Client: The target is the Streptosporangiales protein "Sporulation and spore germination", possibly one domain of it: MRRLRPLLLLSLLLTGCGIQPNYATEVGPPPVIDFESKLEVVYLLRDGKLEPRKVSTSSDLIEDILDALFKAGEPPPPGMKSALTGFTLVESSLTVYNPRSRNDPEVPTGLRLHVSVRGERPLKRTALAQITCTAMLDQSIWGVEITHIGTKGRRSQGEYVCSEFRDLAARGTRLPP

The starting binder is: SEEEERREAAEKAREIFRLFVRESEREGRIPSNRTFKRRNPDVFDELKDEDLQKYVYKRAHRYLLRRALQ

A model of the two together, with the target as the first chain:
Amino acid sequence: MRRLRPLLLLSLLLTGCGIQPNYATEVGPPPVIDFESKLEVVYLLRDGKLEPRKVSTSSDLIEDILDALFKAGEPPPPGMKSALTGFTLVESSLTVYNPRSRNDPEVPTGLRLHVSVRGERPLKRTALAQITCTAMLDQSIWGVEITHIGTKGRRSQGEYVCSEFRDLAARGTRLPP
Amino acid sequence: SEEEERREAAEKAREIFRLFVRESEREGRIPSNRTFKRRNPDVFDELKDEDLQKYVYKRAHRYLLRRALQ
Repeated sequence: MRRLRPLLLLSLLLTGCGIQPNYATEVGPPPVIDFESKLEVVYLLRDGKLEPRKVSTSSDLIEDILDALFKAGEPPPPGMKSALTGFTLVESSLTVYNPRSRNDPEVPTGLRLHVSVRGERPLKRTALAQITCTAMLDQSIWGVEITHIGTKGRRSQGEYVCSEFRDLAARGTRLPP
Repeated sequence: SEEEERREAAEKAREIFRLFVRESEREGRIPSNRTFKRRNPDVFDELKDEDLQKYVYKRAHRYLLRRALQ
């Protein structure tokens, strides 16, 4: 009986013909990928108070969640309102709080969201709260800087954290810190 | 062939990834996909699959977040 047959079969199995992983290291899987619709939470208004509402988004990216927030005001669901009705999201971007914290690992880091919003009306406090508290459901976002683009140009509205809008929480609603 | 088209799309996706990372690092800012596309229309005209575009953006975004928040 020849014992070389088992060794030859084992050698063929080990070669693994056609396995080539290295082309995907930077980009990852092949280009045929679908993002599934996701349910995310945004804050709308009921009786002037922030109330969470699940909405469909195209992804979990903050820009897509914000797009869904603005769309939820056109028109709002029955019995609800949005202070963002008639406004559009123009731009968003992220910067790092305390960039020097990367040199000291004991200092935590977070993200500042920058949002530009276009509309003819001033942004009411409830509009600022809807944007800020919706964004800060992402715990990596520590604050939100909002810019209004109106008929007279761009104007910074300042930087906000959701905790300053705690008085706007609807009964039974827990806002992000 | 479909293999050649797939390989070409993957190469383009890697170019977009590198461009996004380079621009983000130069500006000290992670732009939205909408802003990045507006600034680089020629690059995205060659990759028409919007789902693939968003996938590449999400990969680059996560990479930059890991570097920023680690």

Consultant: All structures and binding effects here are computed rather than measured, so they may be mistaken.

Client: What happens with the binder substitutions R34W and R59K?

Consultant: Arg34, in helix 2, forms a salt bridge with target Asp67 and hydrogen-bonds to the backbone of target Leu89. Arg59, in helix 4, bonds to the backbone of target Glu26. The pair is predicted to be severely damaging, and no reliable pose emerges. Losing arginine's polar contacts may be responsible, but neither substitution is isolated.

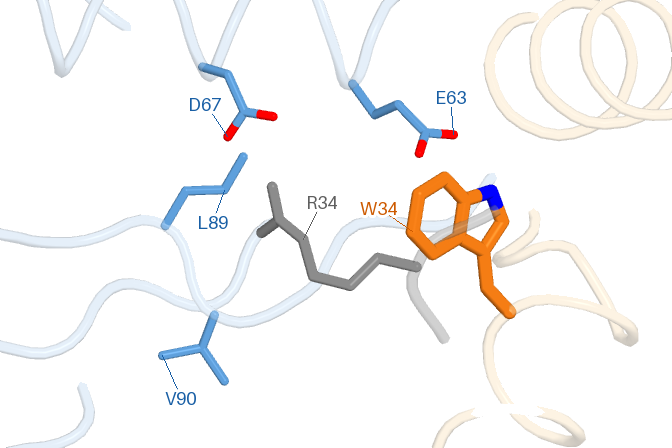
R34W overlaid on the earlier pose near target Glu63, Asp67, Leu89 and Val90, with the old side chain gray, the new orange and target residues blue. Each close-up shows one of several predicted models, with close polar atoms joined by dashes; a bond that most other predictions lack is treated as absent in the text.

Client: And A68E, in helix 4?

Consultant: Ala68 grazes target Val96, Arg102 and Thr109. The variant is inferior to the start by the score, and its placement is uncertain. A charge may be unwelcome beside the nonpolar valine.

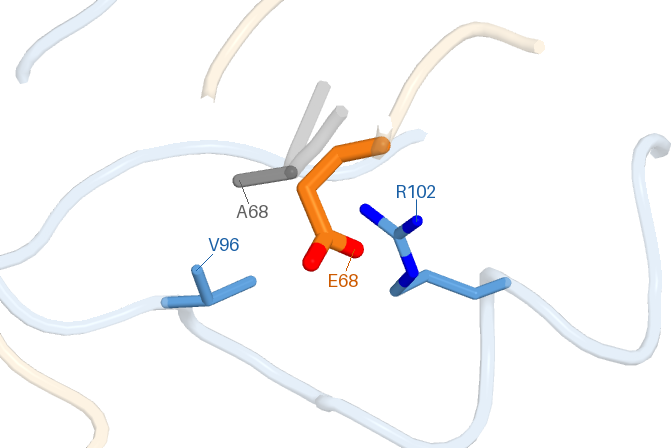
A68E overlaid on the earlier pose, with target Val96 and Arg102.

Client: What about D51V?

Consultant: Asp51, in helix 4, lightly touches target Ile33 and Phe35. The substitution is predicted to be tolerated, without gain, so the start remains the running best. Valine packs against both and helix 1 gains contacts, but binder Tyr55 loses target Phe35, perhaps offsetting them.

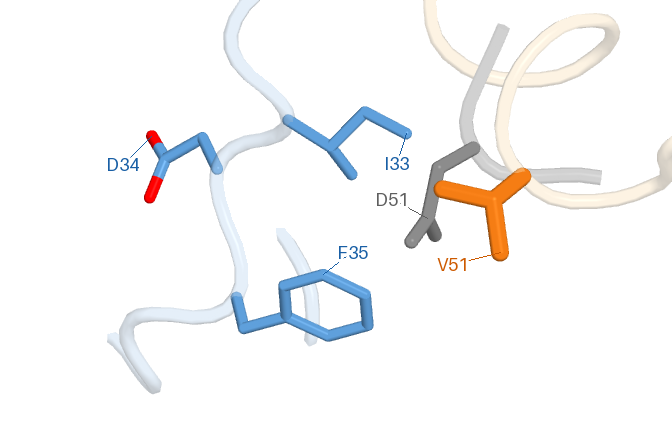
D51V with target Ile33, Asp34 and Phe35.

Client: How does R67D fare?

Consultant: Arg67, in helix 4, hydrogen-bonds through its backbone to target Arg102. Aspartate is predicted to be damaging, leaving no dependable pose. A backbone bond needs no particular side chain, so that contact alone does not explain this.

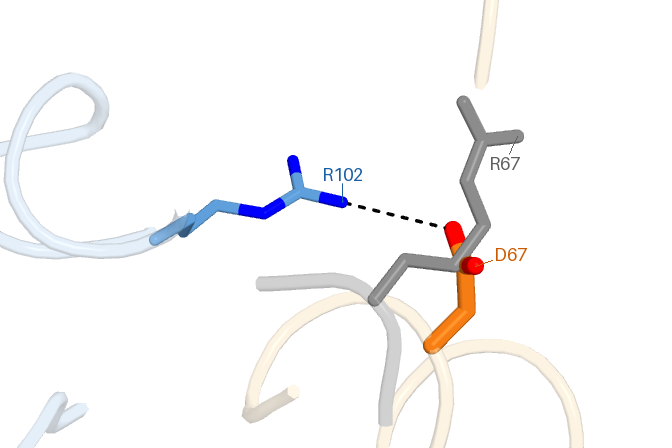
R67D with target Arg102.

Client: Suppose I30F and R34Y come together?

Consultant: Ile30, in a loop, pairs backbone to backbone with target Leu94, while Arg34 engages target Asp67 and Leu89. By the score, this is far inferior to the start, and the binder cannot be placed with confidence. Both rounds with an aromatic at position 34 fare badly, suggesting that arginine matters, though each includes another substitution.

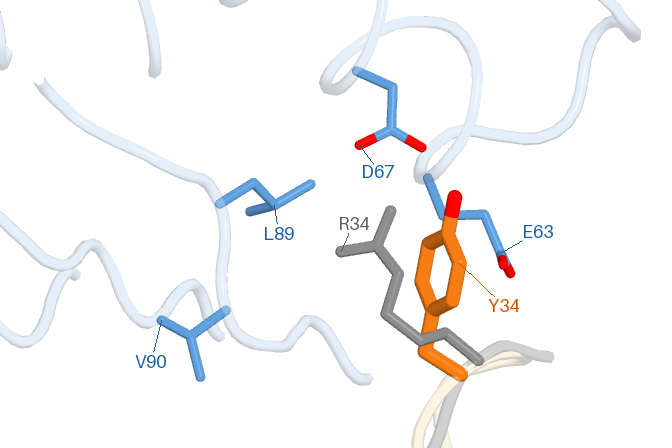
R34Y overlaid on the earlier pose, with target Glu63, Asp67, Leu89 and Val90.

Client: What does R18K do?

Consultant: Arg18, in helix 1, has no lasting contact with the target. The variant is about level with the start by the score and is not kept. The pose shifts, bringing Lys18 and binder Phe17 against target Tyr23, apparently to little benefit.

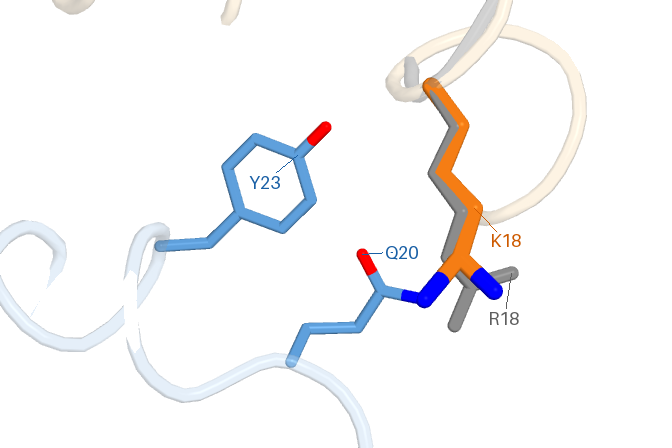
R18K with target Gln20 and Tyr23, the old binder overlaid on the new pose.

Client: And A9I, in the same helix?

Consultant: Ala9 also lacks a steady target partner. Isoleucine is predicted to be tolerated, but does not displace the start. It finds no partner either, which may explain the indifference despite small contact changes elsewhere.

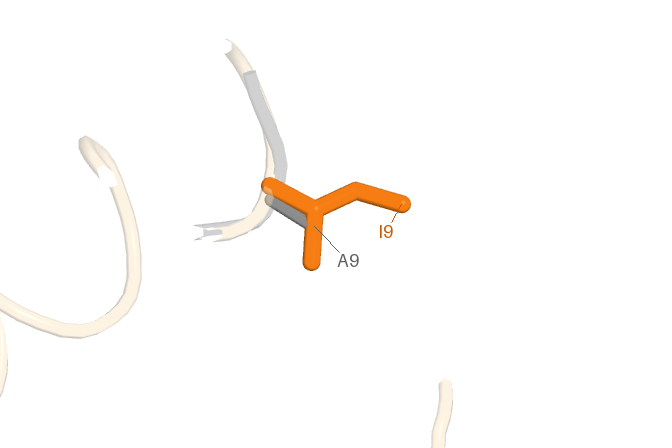
A9I, with the old binder overlaid on the new pose.

Client: What comes of K58M?

Consultant: Lys58, in helix 4, lies against target Phe35 and Leu61 and forms a salt bridge with target Asp60. Methionine is predicted to be advantageous, and this becomes the running best. It keeps the packing without the bridge. In the shifted pose, binder Asp51 packs against target Ile33, and binder Tyr55 trades target Phe35 for Pro31. An uncharged side chain probably suits this nonpolar patch better.

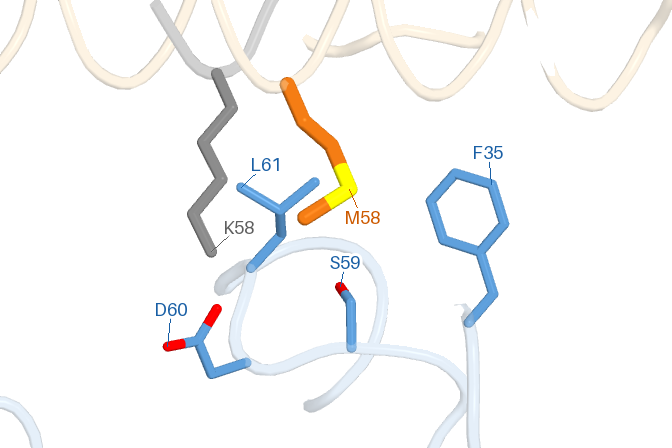
K58M with target Phe35, Ser59, Asp60 and Leu61.

Client: On that background, how about D51G with L69E?

Consultant: Asp51 rests on target Ile33 and Phe35, and Leu69, further along helix 4, on target Thr109, Gly110, Leu111 and Ser140. The combination is far inferior by the score and yields no trustworthy pose. Glycine may loosen the helix, and glutamate puts charge where leucine packs; either could be responsible.

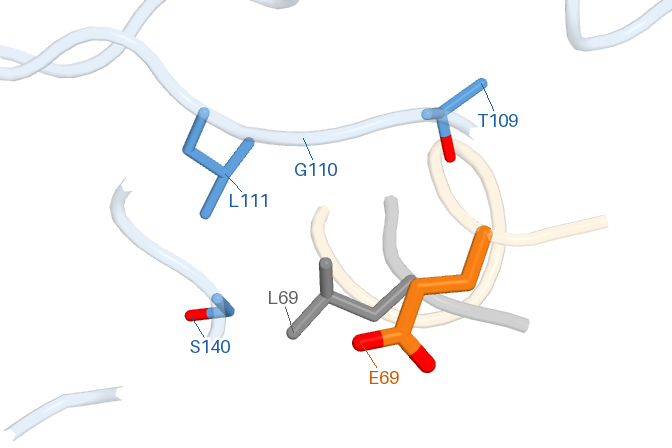
L69E with target Thr109, Gly110, Leu111 and Ser140.

Client: What is the effect of R29I?

Consultant: Loop residue Arg29 hydrogen-bonds to target Ser93 and leans on target Thr95. The prediction is that isoleucine is tolerated, and the running best stands. The pose moves and only the Thr95 contact survives, so the hydrogen bond seems dispensable.

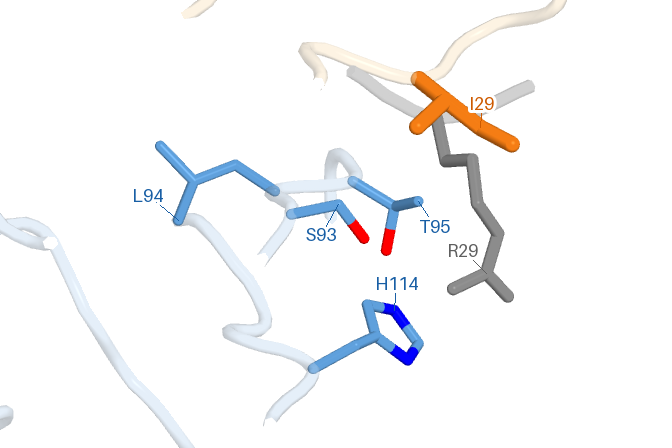
R29I with target Ser93, Leu94, Thr95 and His114.

Client: And N33Q?

Consultant: Asn33, in helix 2, hydrogen-bonds through its backbone to target Glu63. Glutamine is superior by the score and is carried forward with K58M. It makes the same bond, so the contacts leave the gain unexplained.

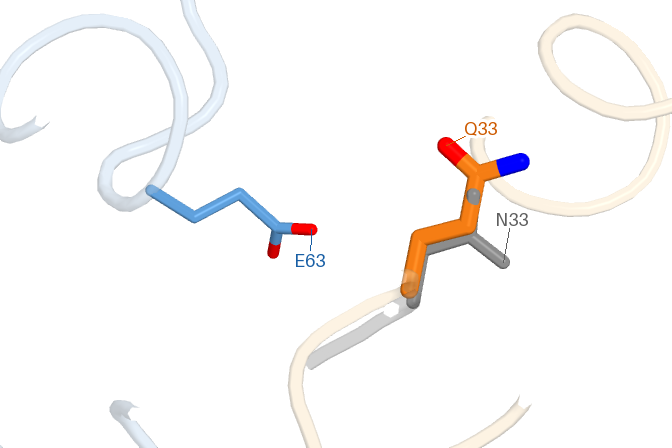
N33Q with target Glu63.

Client: How does A68I compare?

Consultant: In the running best, Ala68 only brushes target Val96 and Thr109. This substitution is predicted to be advantageous and is kept. The pose adjusts, with Ile68 packing against Val96 and binder Leu69 against target Ser140. A larger nonpolar side chain plausibly fills space that alanine leaves open and glutamate suits poorly.

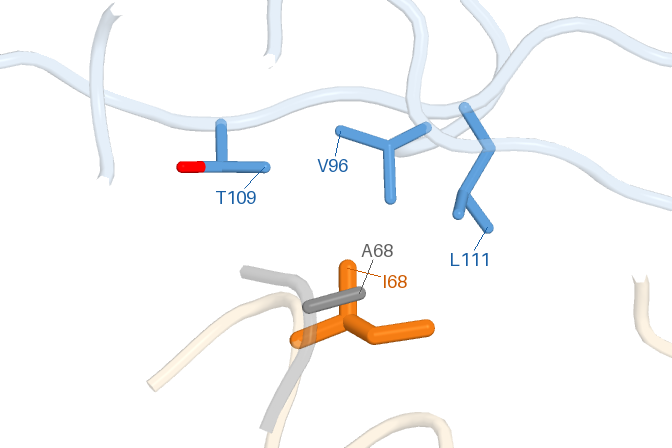
A68I with target Val96, Thr109 and Leu111.

Client: What about L69Y, next door?

Consultant: Leu69 now contacts target Gly110, Leu111 and Ser140. Tyrosine is predicted to be highly damaging. The binder shifts, and the ring meets target Thr109 and Ser140 while losing the other two. It may be too bulky for leucine's place.

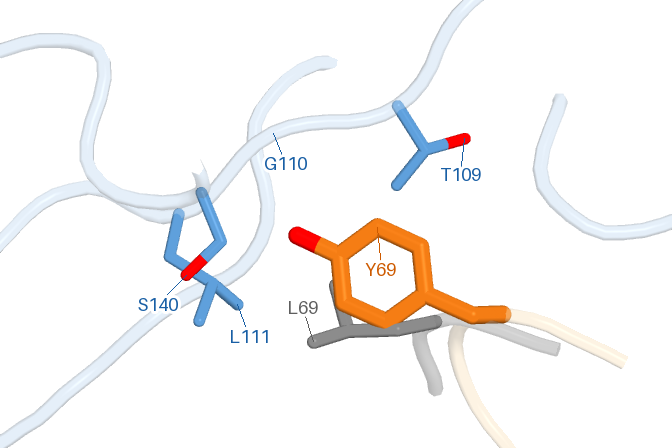
L69Y with target Thr109, Gly110, Leu111 and Ser140.

Client: And S32N together with L65V?

Consultant: Loop residue Ser32 touches target Glu63 and pairs backbones with target Ser92. Leu65, in helix 4, sits against target Leu111. By the score the pair is superior, and both join the running best. Asn32 keeps those contacts and adds packing against Ser92, while Val65 still meets Leu111. The added packing may help, but this round cannot apportion the credit.

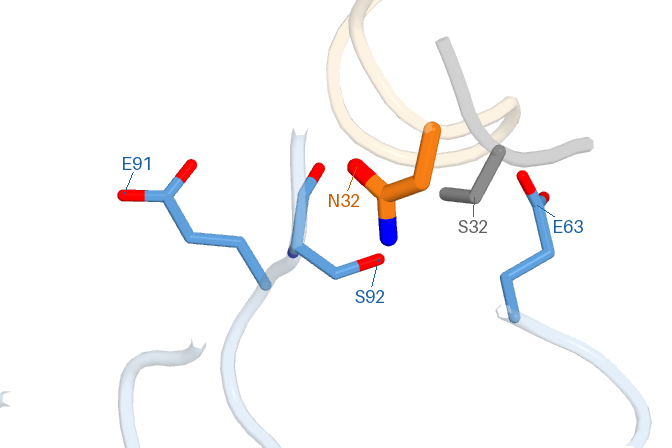
S32N with target Glu63, Glu91 and Ser92.

Client: What happens with M58Q?

Consultant: Met58 lies against target Phe35, Ser59 and Leu61. Glutamine is roughly equal by the score, so methionine stays. In a shifted pose, Gln58 retains only Leu61, which binder Arg62 now also touches. Methionine's edge over lysine may therefore owe more to removing charge than to nonpolar packing.

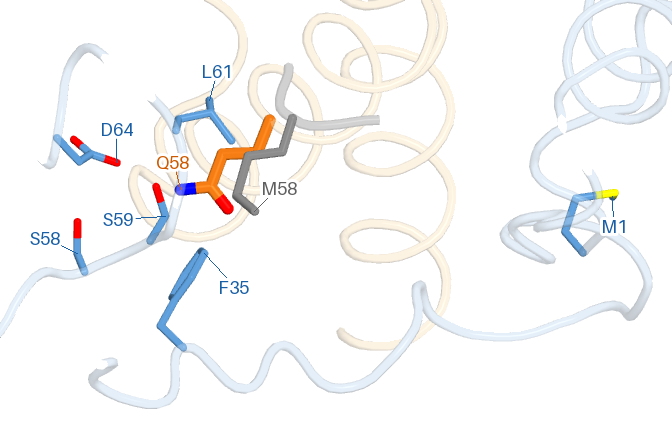
M58Q with target residues including Phe35, Ser59 and Leu61.

Client: And L69A?

Consultant: Leu69 sits against target Gly110 and Ser140 in the running best. Alanine is inferior by the score. The pose changes, and Ala69 merely skims target Thr109, Leu111 and Ser140. Taken with tyrosine, this suggests a site that favors a medium-sized side chain.

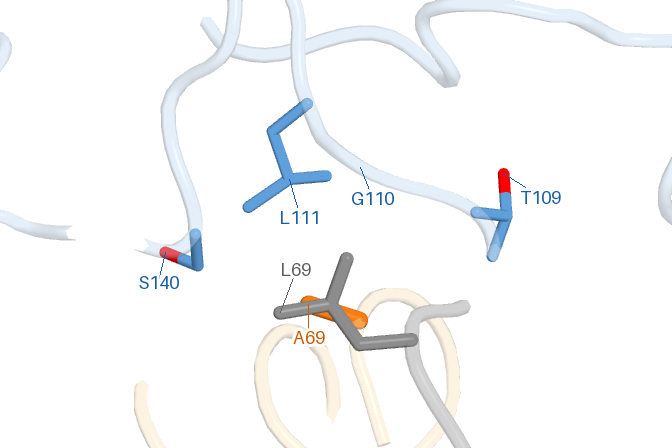
L69A with target Thr109, Gly110, Leu111 and Ser140.

Client: Which design is best overall?

Consultant: The one carrying S32N, N33Q, K58M, L65V and A68I. It is far superior to the start by the score, and its interface is predicted with confidence.

Its sequence is: SEEEERREAAEKAREIFRLFVRESEREGRIPNQRTFKRRNPDVFDELKDEDLQKYVYMRAHRYLVRRILQ

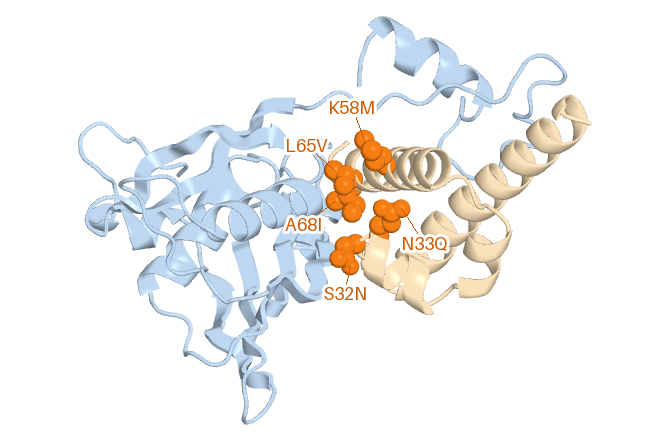
The final complex, with the target pale blue, the binder pale orange and side chains that differ from the start as orange spheres.

Client: What does this target want from a binder?

Consultant: The predictions favor two main contact regions. One is largely polar: binder positions 30 and 32 pair backbones with the target strand at Leu94 and Ser92, and the backbone of Gln33 bonds to target Glu63. Binder Arg34 reaches the backbone of target Leu89 and Val90, and binder Arg38 forms a salt bridge with target Glu91.

The other is binder helix 4, which covers target Ile33, Phe35, Leu61, Val96 and Leu111, while its Lys54 and Arg62 pair with target Asp64 and Asp60. Here the predictions favor uncharged methionine or glutamine at 58, nonpolar isoleucine at 68 and leucine at 69. Val65 is supported only together with Asn32.

They disfavor acidic residues at binder positions 67 and 68, and tyrosine or alanine at 69. Aromatics at 34, glycine at 51 and glutamate at 69 are also suspect, though only from paired substitutions. Extra contact with target Tyr23 brings no predicted gain.